Engineer: An arginine on a helix of the target, the sulfurtransferase complex subunit TusB from an uncultured Pseudoteredinibacter, meets our nanobody's CDR2.

The target is: MSSLHTINTQQTEAMQHCSTCCTSKDAILFFADGVLHTLIQKEMAALKQKGIALYVLSDDLIARGLPTDSSLVQAINYDRWVDLTASYKNSVNWS

The starting nanobody is: DVQLVESGGGLVQPGGSLRLSCAASESTLSRRTVAWYRQGPGEQRELVAVIDIRGTTLYADSVKGRFTISRDNAKNMVYLLMSNLRPEDTAVYYCNRLGRSPWGQGTQVTVSS

The predicted pose of the binder on its target:
């Protein structure tokens, strides 16, 4: 079964613990301060190579002056977040 | 696009400290996310630290706890304080607005016993 993981902190421990629990059927959504993790391209590429779908909240990127056009992590809005949550069996937040 | 100017590099012994500086000729640096990158011999440029427009910071695992990125908006400056330096920190250091061209000349940091 598949999980939507959400990360709202820049703390590396949250990212490390999340990545340990993810399977190739899972996705990660970065929001709030968690969006900063998407700047580490080699970490994002490694997750994508494992088959993990990667999303980031566009509003939180814009609020921090960050680009929204990454080829590795898909920027989404709140409406898409609602749809995404509905398409996974459960959600796990890492803070 | 504005090229940023790096300074403050040098030769230092292991365990030593340096403070790198990042300057722009325009006042827009205070309204931009800024990152420090480094490139060691024969390596690709890698992100070291970032400070966003809100002041939130993130560090690469290899430097966490030893490096501190900071911003002085009054001086239009961003700094990288490097402590407990190791030989593997030897690299040319660049500051940049998230990988945008043009890149500066960088500042060489050499950690050698």
């Amino acid at each position: 079964m598949s999980s939507l993981h959400t990360i709202n902190t820049q703390q590396t421990e949250a990212m490390q613990h999340c990545s340990t629990c993810c399977t190739s059927k899972d996705a990660i959504l970065f929001f709030a301060d968690g969006v900063l993790h998407t700047l580490i391209q080699k970490e994002m590429a490694a997750l994508k190579q494992k088959g993990i779908a990667l999303y980031v909240l566009s509003d939180d990127l814009i609020a921090r002056g960050l680009p929204t056009d990454s080829s590795l992590v898909q920027a989404i809005n709140y409406d898409r977040w609602v749809d995404l949550t509905a398409s996974y069996k459960n959600s796990v937040n890492w803070s | 696009d504005v090229q940023l100017v790096e300074s403050g590099g040098g030769l230092v012994q292991p365990g030593g400290s340096l403070r790198l500086s990042c300057a722009a000729s325009e006042s827009t640096l205070s309204r931009r996310t800024v990152a420090w990158y480094r490139q060691g011999p024969g390596e690709q440029r890698e992100l070291v630290a970032v400070i966003d427009i809100r002041g939130t910071t993130l560090y690469a695992d290899s430097v966490k706890g030893r490096f501190t990125i900071s911003r002085d908006n009054a001086k239009n400056m961003v700094y990288l304080l490097m402590s407990n330096l190791r030989p593997e920190d030897t690299a040319v250091y660049y500051c940049n607005r998230l990988g945008r061209s043009p890149w500066g000349q960088g500042t060489q940091v050499t950690v050698s016993s």

Analyst: That is target R64, with each chain numbered sequentially rather than by an antibody scheme. All structures and binding outcomes here are computed, not measured.

Engineer: Does L98V in CDR3 preserve, improve or reduce binding?

Analyst: It improves predicted binding and becomes the working design. Valine keeps leucine's contacts with target L39 and L66, so the shorter chain may fit this hydrophobic patch more easily.

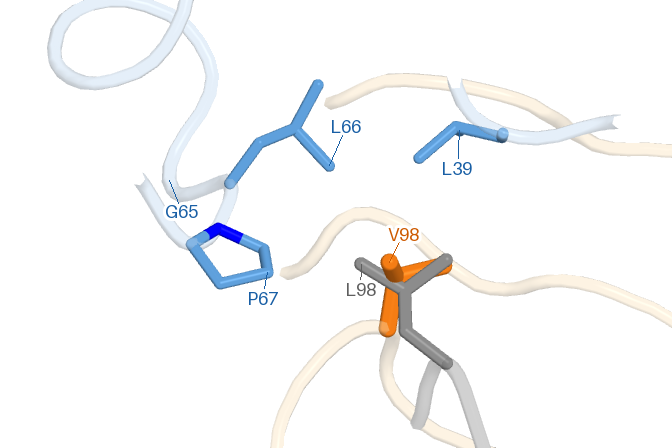
L98V beside target L39, L66 and P67, with the old side chain gray, the new one orange and target residues blue. In every panel, a dashed line is a polar contact in that particular model; a bond that most other predictions lack is treated as absent in the text.

Engineer: If we add T33A in CDR1, would it beat the working design?

Analyst: Most likely, the predictions say, so it is carried forward. Threonine hydrogen-bonds to the backbone of target R64. Alanine instead makes a backbone hydrogen bond with target G65, still touching L66, while binder I53 gains one with R64. A smaller side chain probably lets the backbones approach.

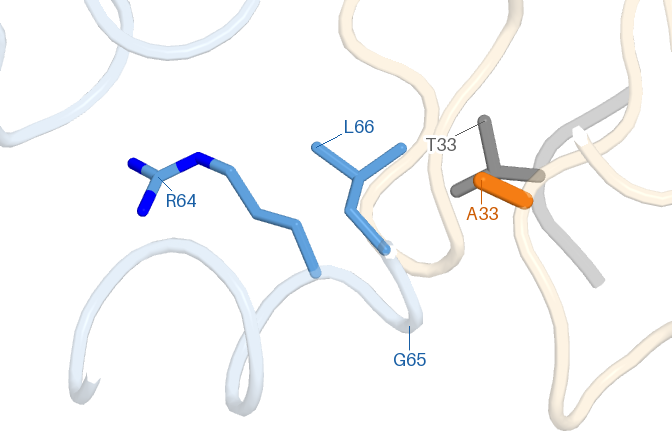
T33A beside target R64, G65 and L66.

Engineer: Would D52G in CDR2 outcompete the working design?

Analyst: No, it is predicted to lose badly. Aspartate lies against target R64 and forms a salt bridge with it. Glycine can do neither, and the mutant finds no reliable binding position.

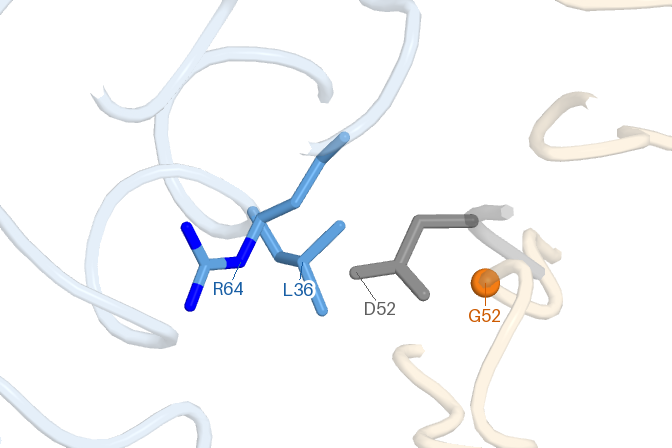
D52G beside target L36 and R64.

Engineer: Should R32H/T57H/R100N be avoided?

Analyst: Yes, predicted binding drops. Binder position 32 loses its faint contact with target G65, 57 stays marginal, and 100 gives up a salt bridge with target D69. Their effects can't be separated here.

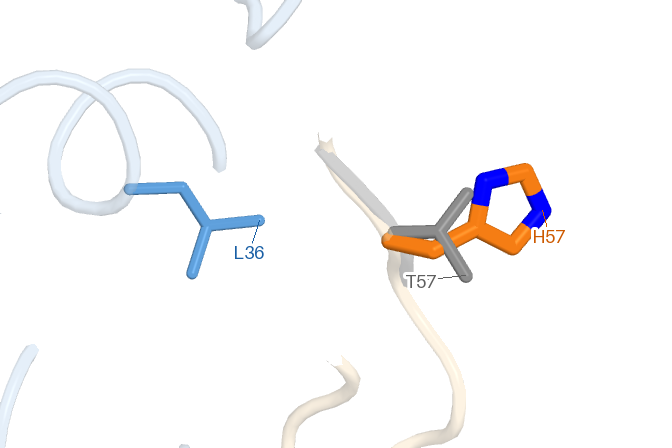
T57H beside target L36.

Engineer: What does T28V/G55D/G99N, spanning all three CDRs, do to binding?

Analyst: It improves predicted binding, giving a new working design. Binder positions 28 and 55 make no lasting contact before or after, and N99 only grazes target Q41. Binder D52 no longer sits near the like-charged target D33, which may help, while V98 loses target L66. No single mutation can take the credit.

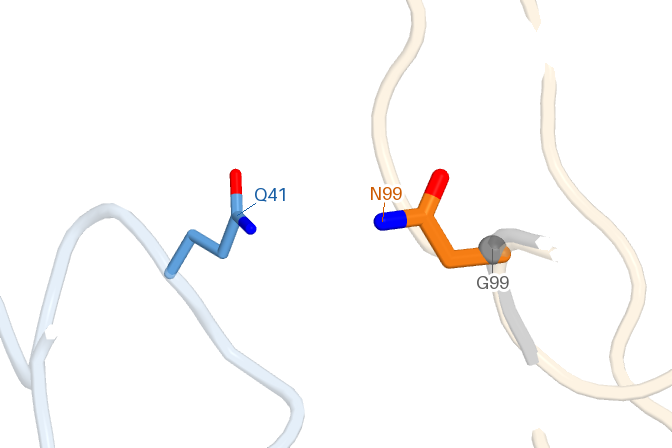
G99N beside target Q41.

Engineer: Were A33L built, would it come out ahead?

Analyst: Probably not; it is predicted to fall far short. Leucine still touches target L66, but the backbone hydrogen bonds from binder 33 to target G65 and from binder I53 to target R64 both vanish. As with threonine, extra bulk seems to hold the chains apart.

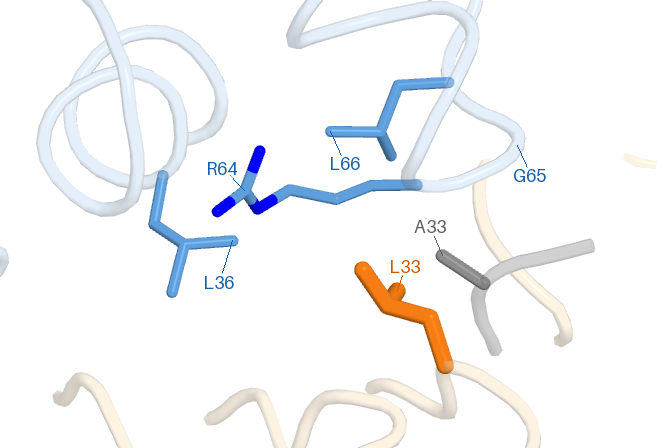
A33L beside target R64, G65 and L66.

Engineer: Could D52P outcompete the working design?

Analyst: No, it loses heavily in the predictions. Proline still rests against target R64 but cannot form the salt bridge, and binder T56 and L58 shed contacts too. Together with the glycine mutant, this suggests the negative charge matters, though both replacements also alter backbone flexibility.

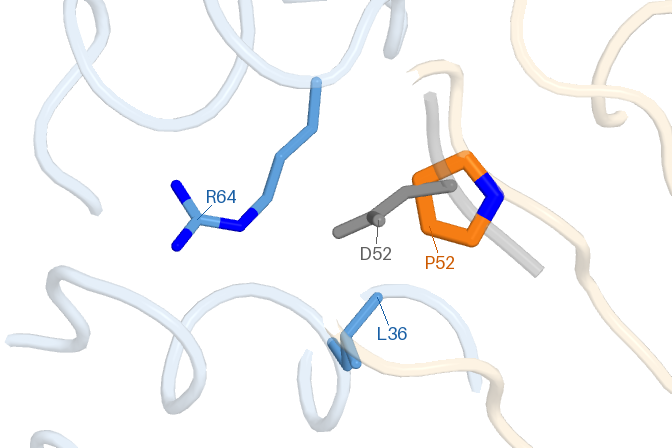
D52P beside target L36 and R64.

Engineer: Is I53F in CDR2 one to avoid?

Analyst: Yes, predicted binding drops sharply. Phenylalanine keeps isoleucine's contacts with target A63 and R64, including the backbone hydrogen bond, and adds G65. The contacts don't explain the drop; perhaps a ring fits this helix end poorly.

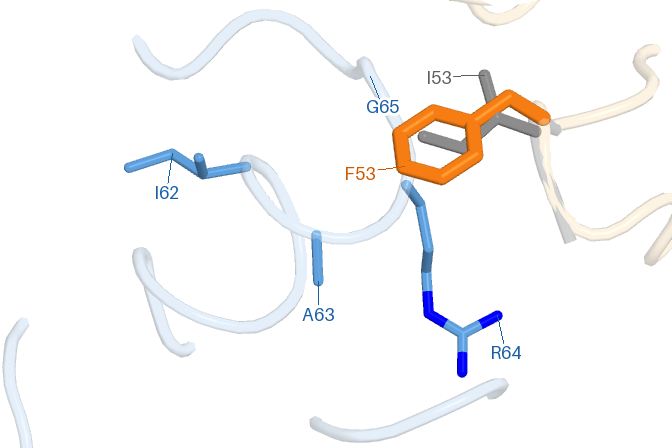
I53F beside target A63, R64 and G65.

Engineer: Is binding preserved, improved or reduced by R31K in CDR1?

Analyst: Preserved, as modelled, and the working design stays. Both side chains are positive and only skim target G65, so little changes.

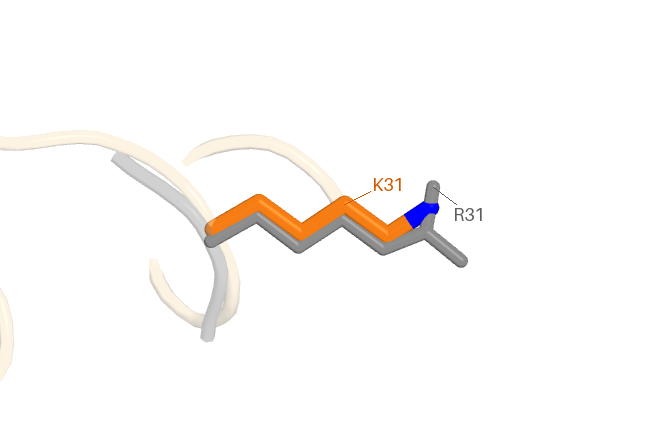
R31K, with no target residue close enough to draw.

Engineer: Assuming we build V98W, would it bind better?

Analyst: Probably not; it is expected to be far weaker. Valine now sits against target L39 and P67, and tryptophan retains only P67. Binder L47 and V50 pick up contacts, but the large ring seems ill suited to a spot where valine also beats leucine.

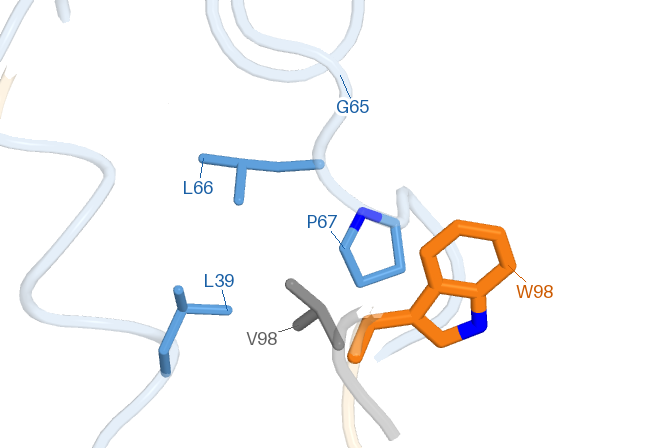
V98W beside target L39, L66 and P67.

Engineer: Would T57S in CDR2 win the competition for the target?

Analyst: Plausibly not; the predictions have them evenly matched, so threonine stays. Either residue only brushes target Q10 and L36, leaving the methyl group little to contribute.

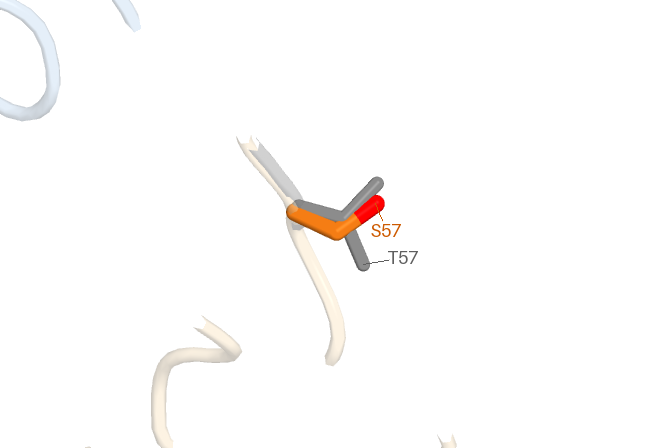
T57S, with no target residue close enough to draw.

Engineer: Should we steer clear of R100I in CDR3?

Analyst: Not necessarily; it is predicted to be neutral, and isn't adopted. Arginine lies against target P67 and pairs with D69. Isoleucine loses the salt bridge and scarcely reaches P67, while binder V98 regains target L66. The bridge looks dispensable, or the new contact offsets it.

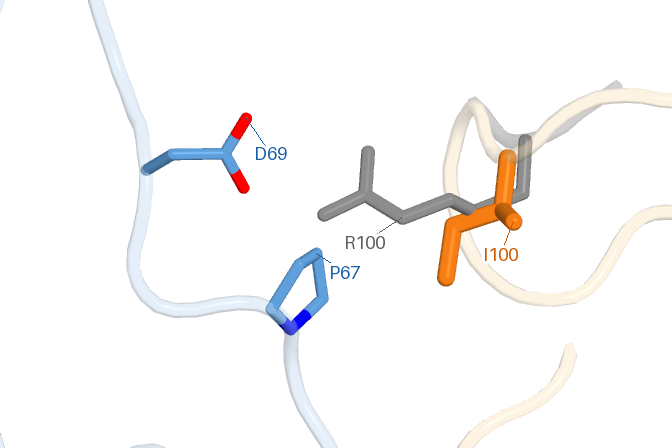
R100I beside target P67 and D69.

Engineer: How does binding respond to R54Q/T56L/V98A?

Analyst: It is greatly reduced in the predictions. Binder Q54 trades arginine's like-charge approach to target R64 for a hydrogen bond to the A63 backbone. Binder L56 keeps threonine's partners, target Q10, D33 and L36, while A98 loses L39. That loss, or a greasy leucine beside an acid, could be costly, but neither is isolated.

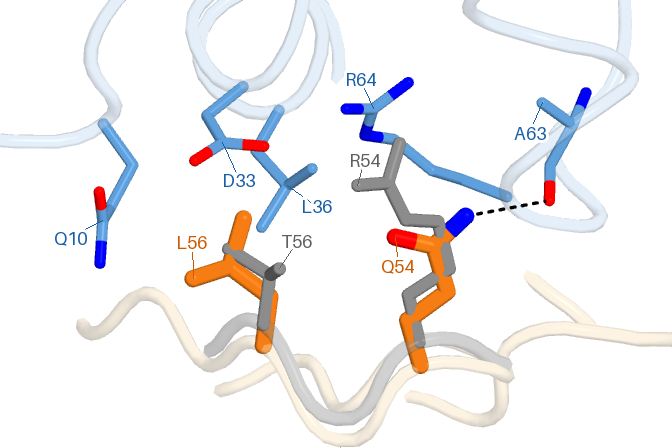
T56L and R54Q beside target Q10, D33, L36, A63 and R64.

Engineer: If built, would R32F/V50A/N99Q beat the working design?

Analyst: Probably not; they are predicted to be even, so nothing is carried forward. Binder positions 32 and 99 remain peripheral. Binder A50 hardly reaches target L39, which valine rests on, and V98 loses it too. Framework L47 moves onto L39, perhaps compensating.

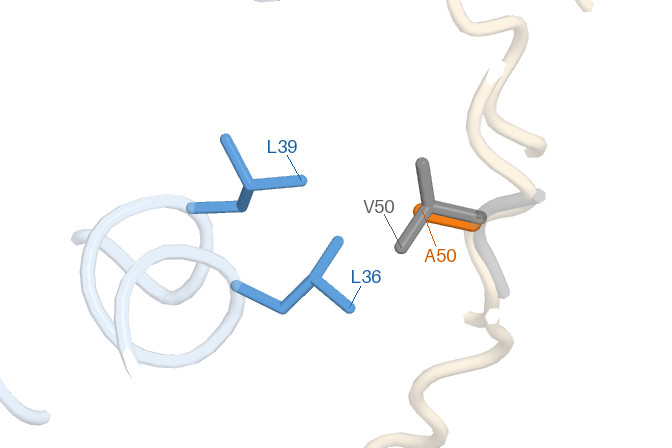
V50A beside target L36 and L39.

Engineer: Would R32G on its own outcompete the working design?

Analyst: No, it is expected to lose. Arginine and glycine both just graze target G65, so contacts offer no explanation. Glycine might loosen CDR1 next to binder A33.

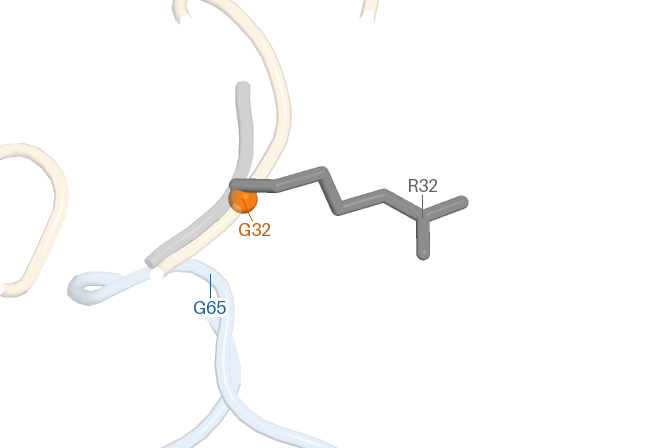
R32G beside target G65.

Engineer: Should L58D in CDR2 be avoided?

Analyst: Yes, predicted binding falls steeply. Leucine nestles against target L36, H37 and I40, whereas aspartate touches only Q10 and L36. A short, charged side chain is probably a poor match for this largely hydrophobic helix face.

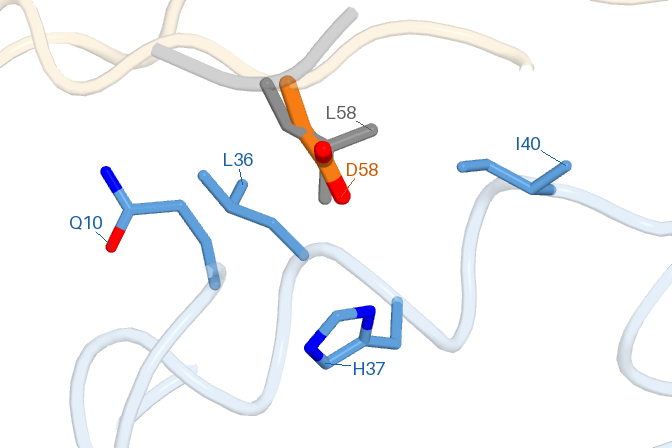
L58D beside target Q10, L36, H37 and I40.

Engineer: And does L58Y preserve, improve or reduce binding?

Analyst: It reduces predicted binding, though less than aspartate does. Tyrosine keeps leucine's partners, adds target Q10 and hydrogen-bonds to H37, but binder V98 loses target L39. The ring may gain its contacts by unsettling the fit nearby.

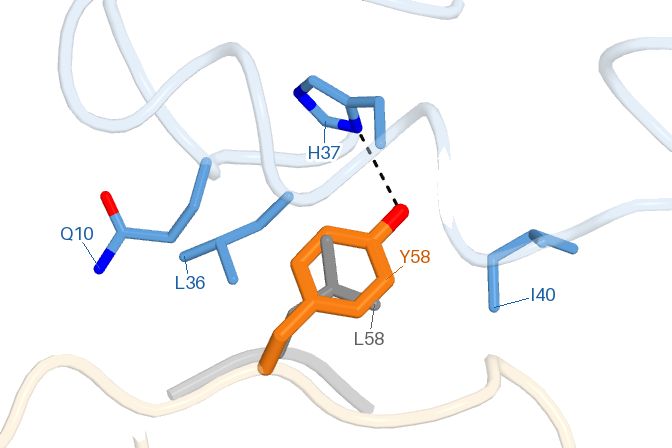
L58Y beside target Q10, L36, H37 and I40.

Engineer: Suppose we build I53M/T56H/R100D. Would it do better?

Analyst: Probably not; it is modelled as far weaker. Binder M53 touches target G65 but loses A63 and the backbone hydrogen bond with R64. Binder H56 hydrogen-bonds to target D33 but leaves Q10 and L36. Binder D100 loses target P67 and D69, an acid it may repel. Any of these could contribute.

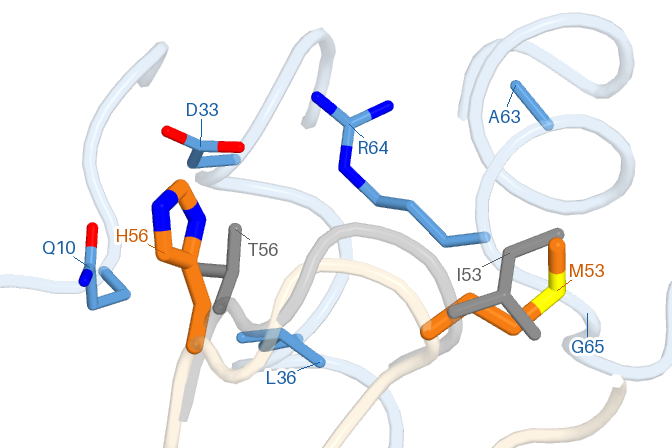
I53M and T56H beside target Q10, D33, L36, A63 and R64.

Engineer: Would I53Y outcompete the working design?

Analyst: No, it is predicted to lose by a wide margin. Tyrosine still touches target A63 and R64 and hydrogen-bonds to the A63 backbone, but the backbone bond with R64 disappears, as does the one from binder A33 to target G65. As with phenylalanine, a ring seems too bulky here.

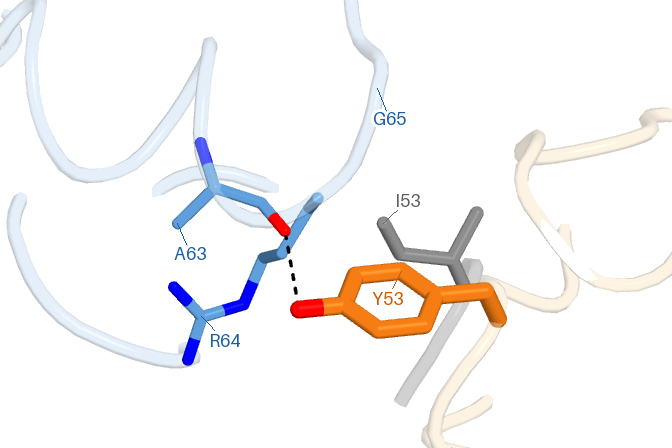
I53Y beside target A63, R64 and G65.

Engineer: Which design is best overall?

Analyst: The one carrying T28V/T33A/G55D/L98V/G99N. It is predicted to bind far better than the start, with a confidently modelled interface.

Its sequence is: DVQLVESGGGLVQPGGSLRLSCAASESVLSRRAVAWYRQGPGEQRELVAVIDIRDTTLYADSVKGRFTISRDNAKNMVYLLMSNLRPEDTAVYYCNRVNRSPWGQGTQVTVSS

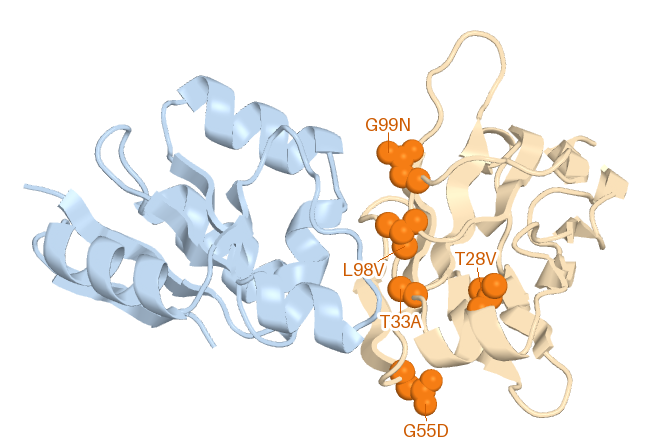
The final complex, with the target pale blue, the binder pale orange and side chains that differ from the start as orange spheres.

Engineer: So what does this target want from a binder?

Analyst: The predictions favor a close fit around target R64 and G65: an aspartate at binder 52 for the salt bridge, with a small alanine at 33 and isoleucine at 53 making backbone hydrogen bonds. On the hydrophobic surface, they favor leucine at binder 58 against target L36, H37 and I40, and valine at 98 against L39 and P67. Binder V50 and T56 fill out the interface, though neither is changed alone.

Conservative changes at binder 31 and 57 look tolerated, as does isoleucine at 100. The predictions argue against bulk at 33, aromatic rings at 53, 58 and 98, an acid at 58, glycine at 32, and giving up the aspartate at 52.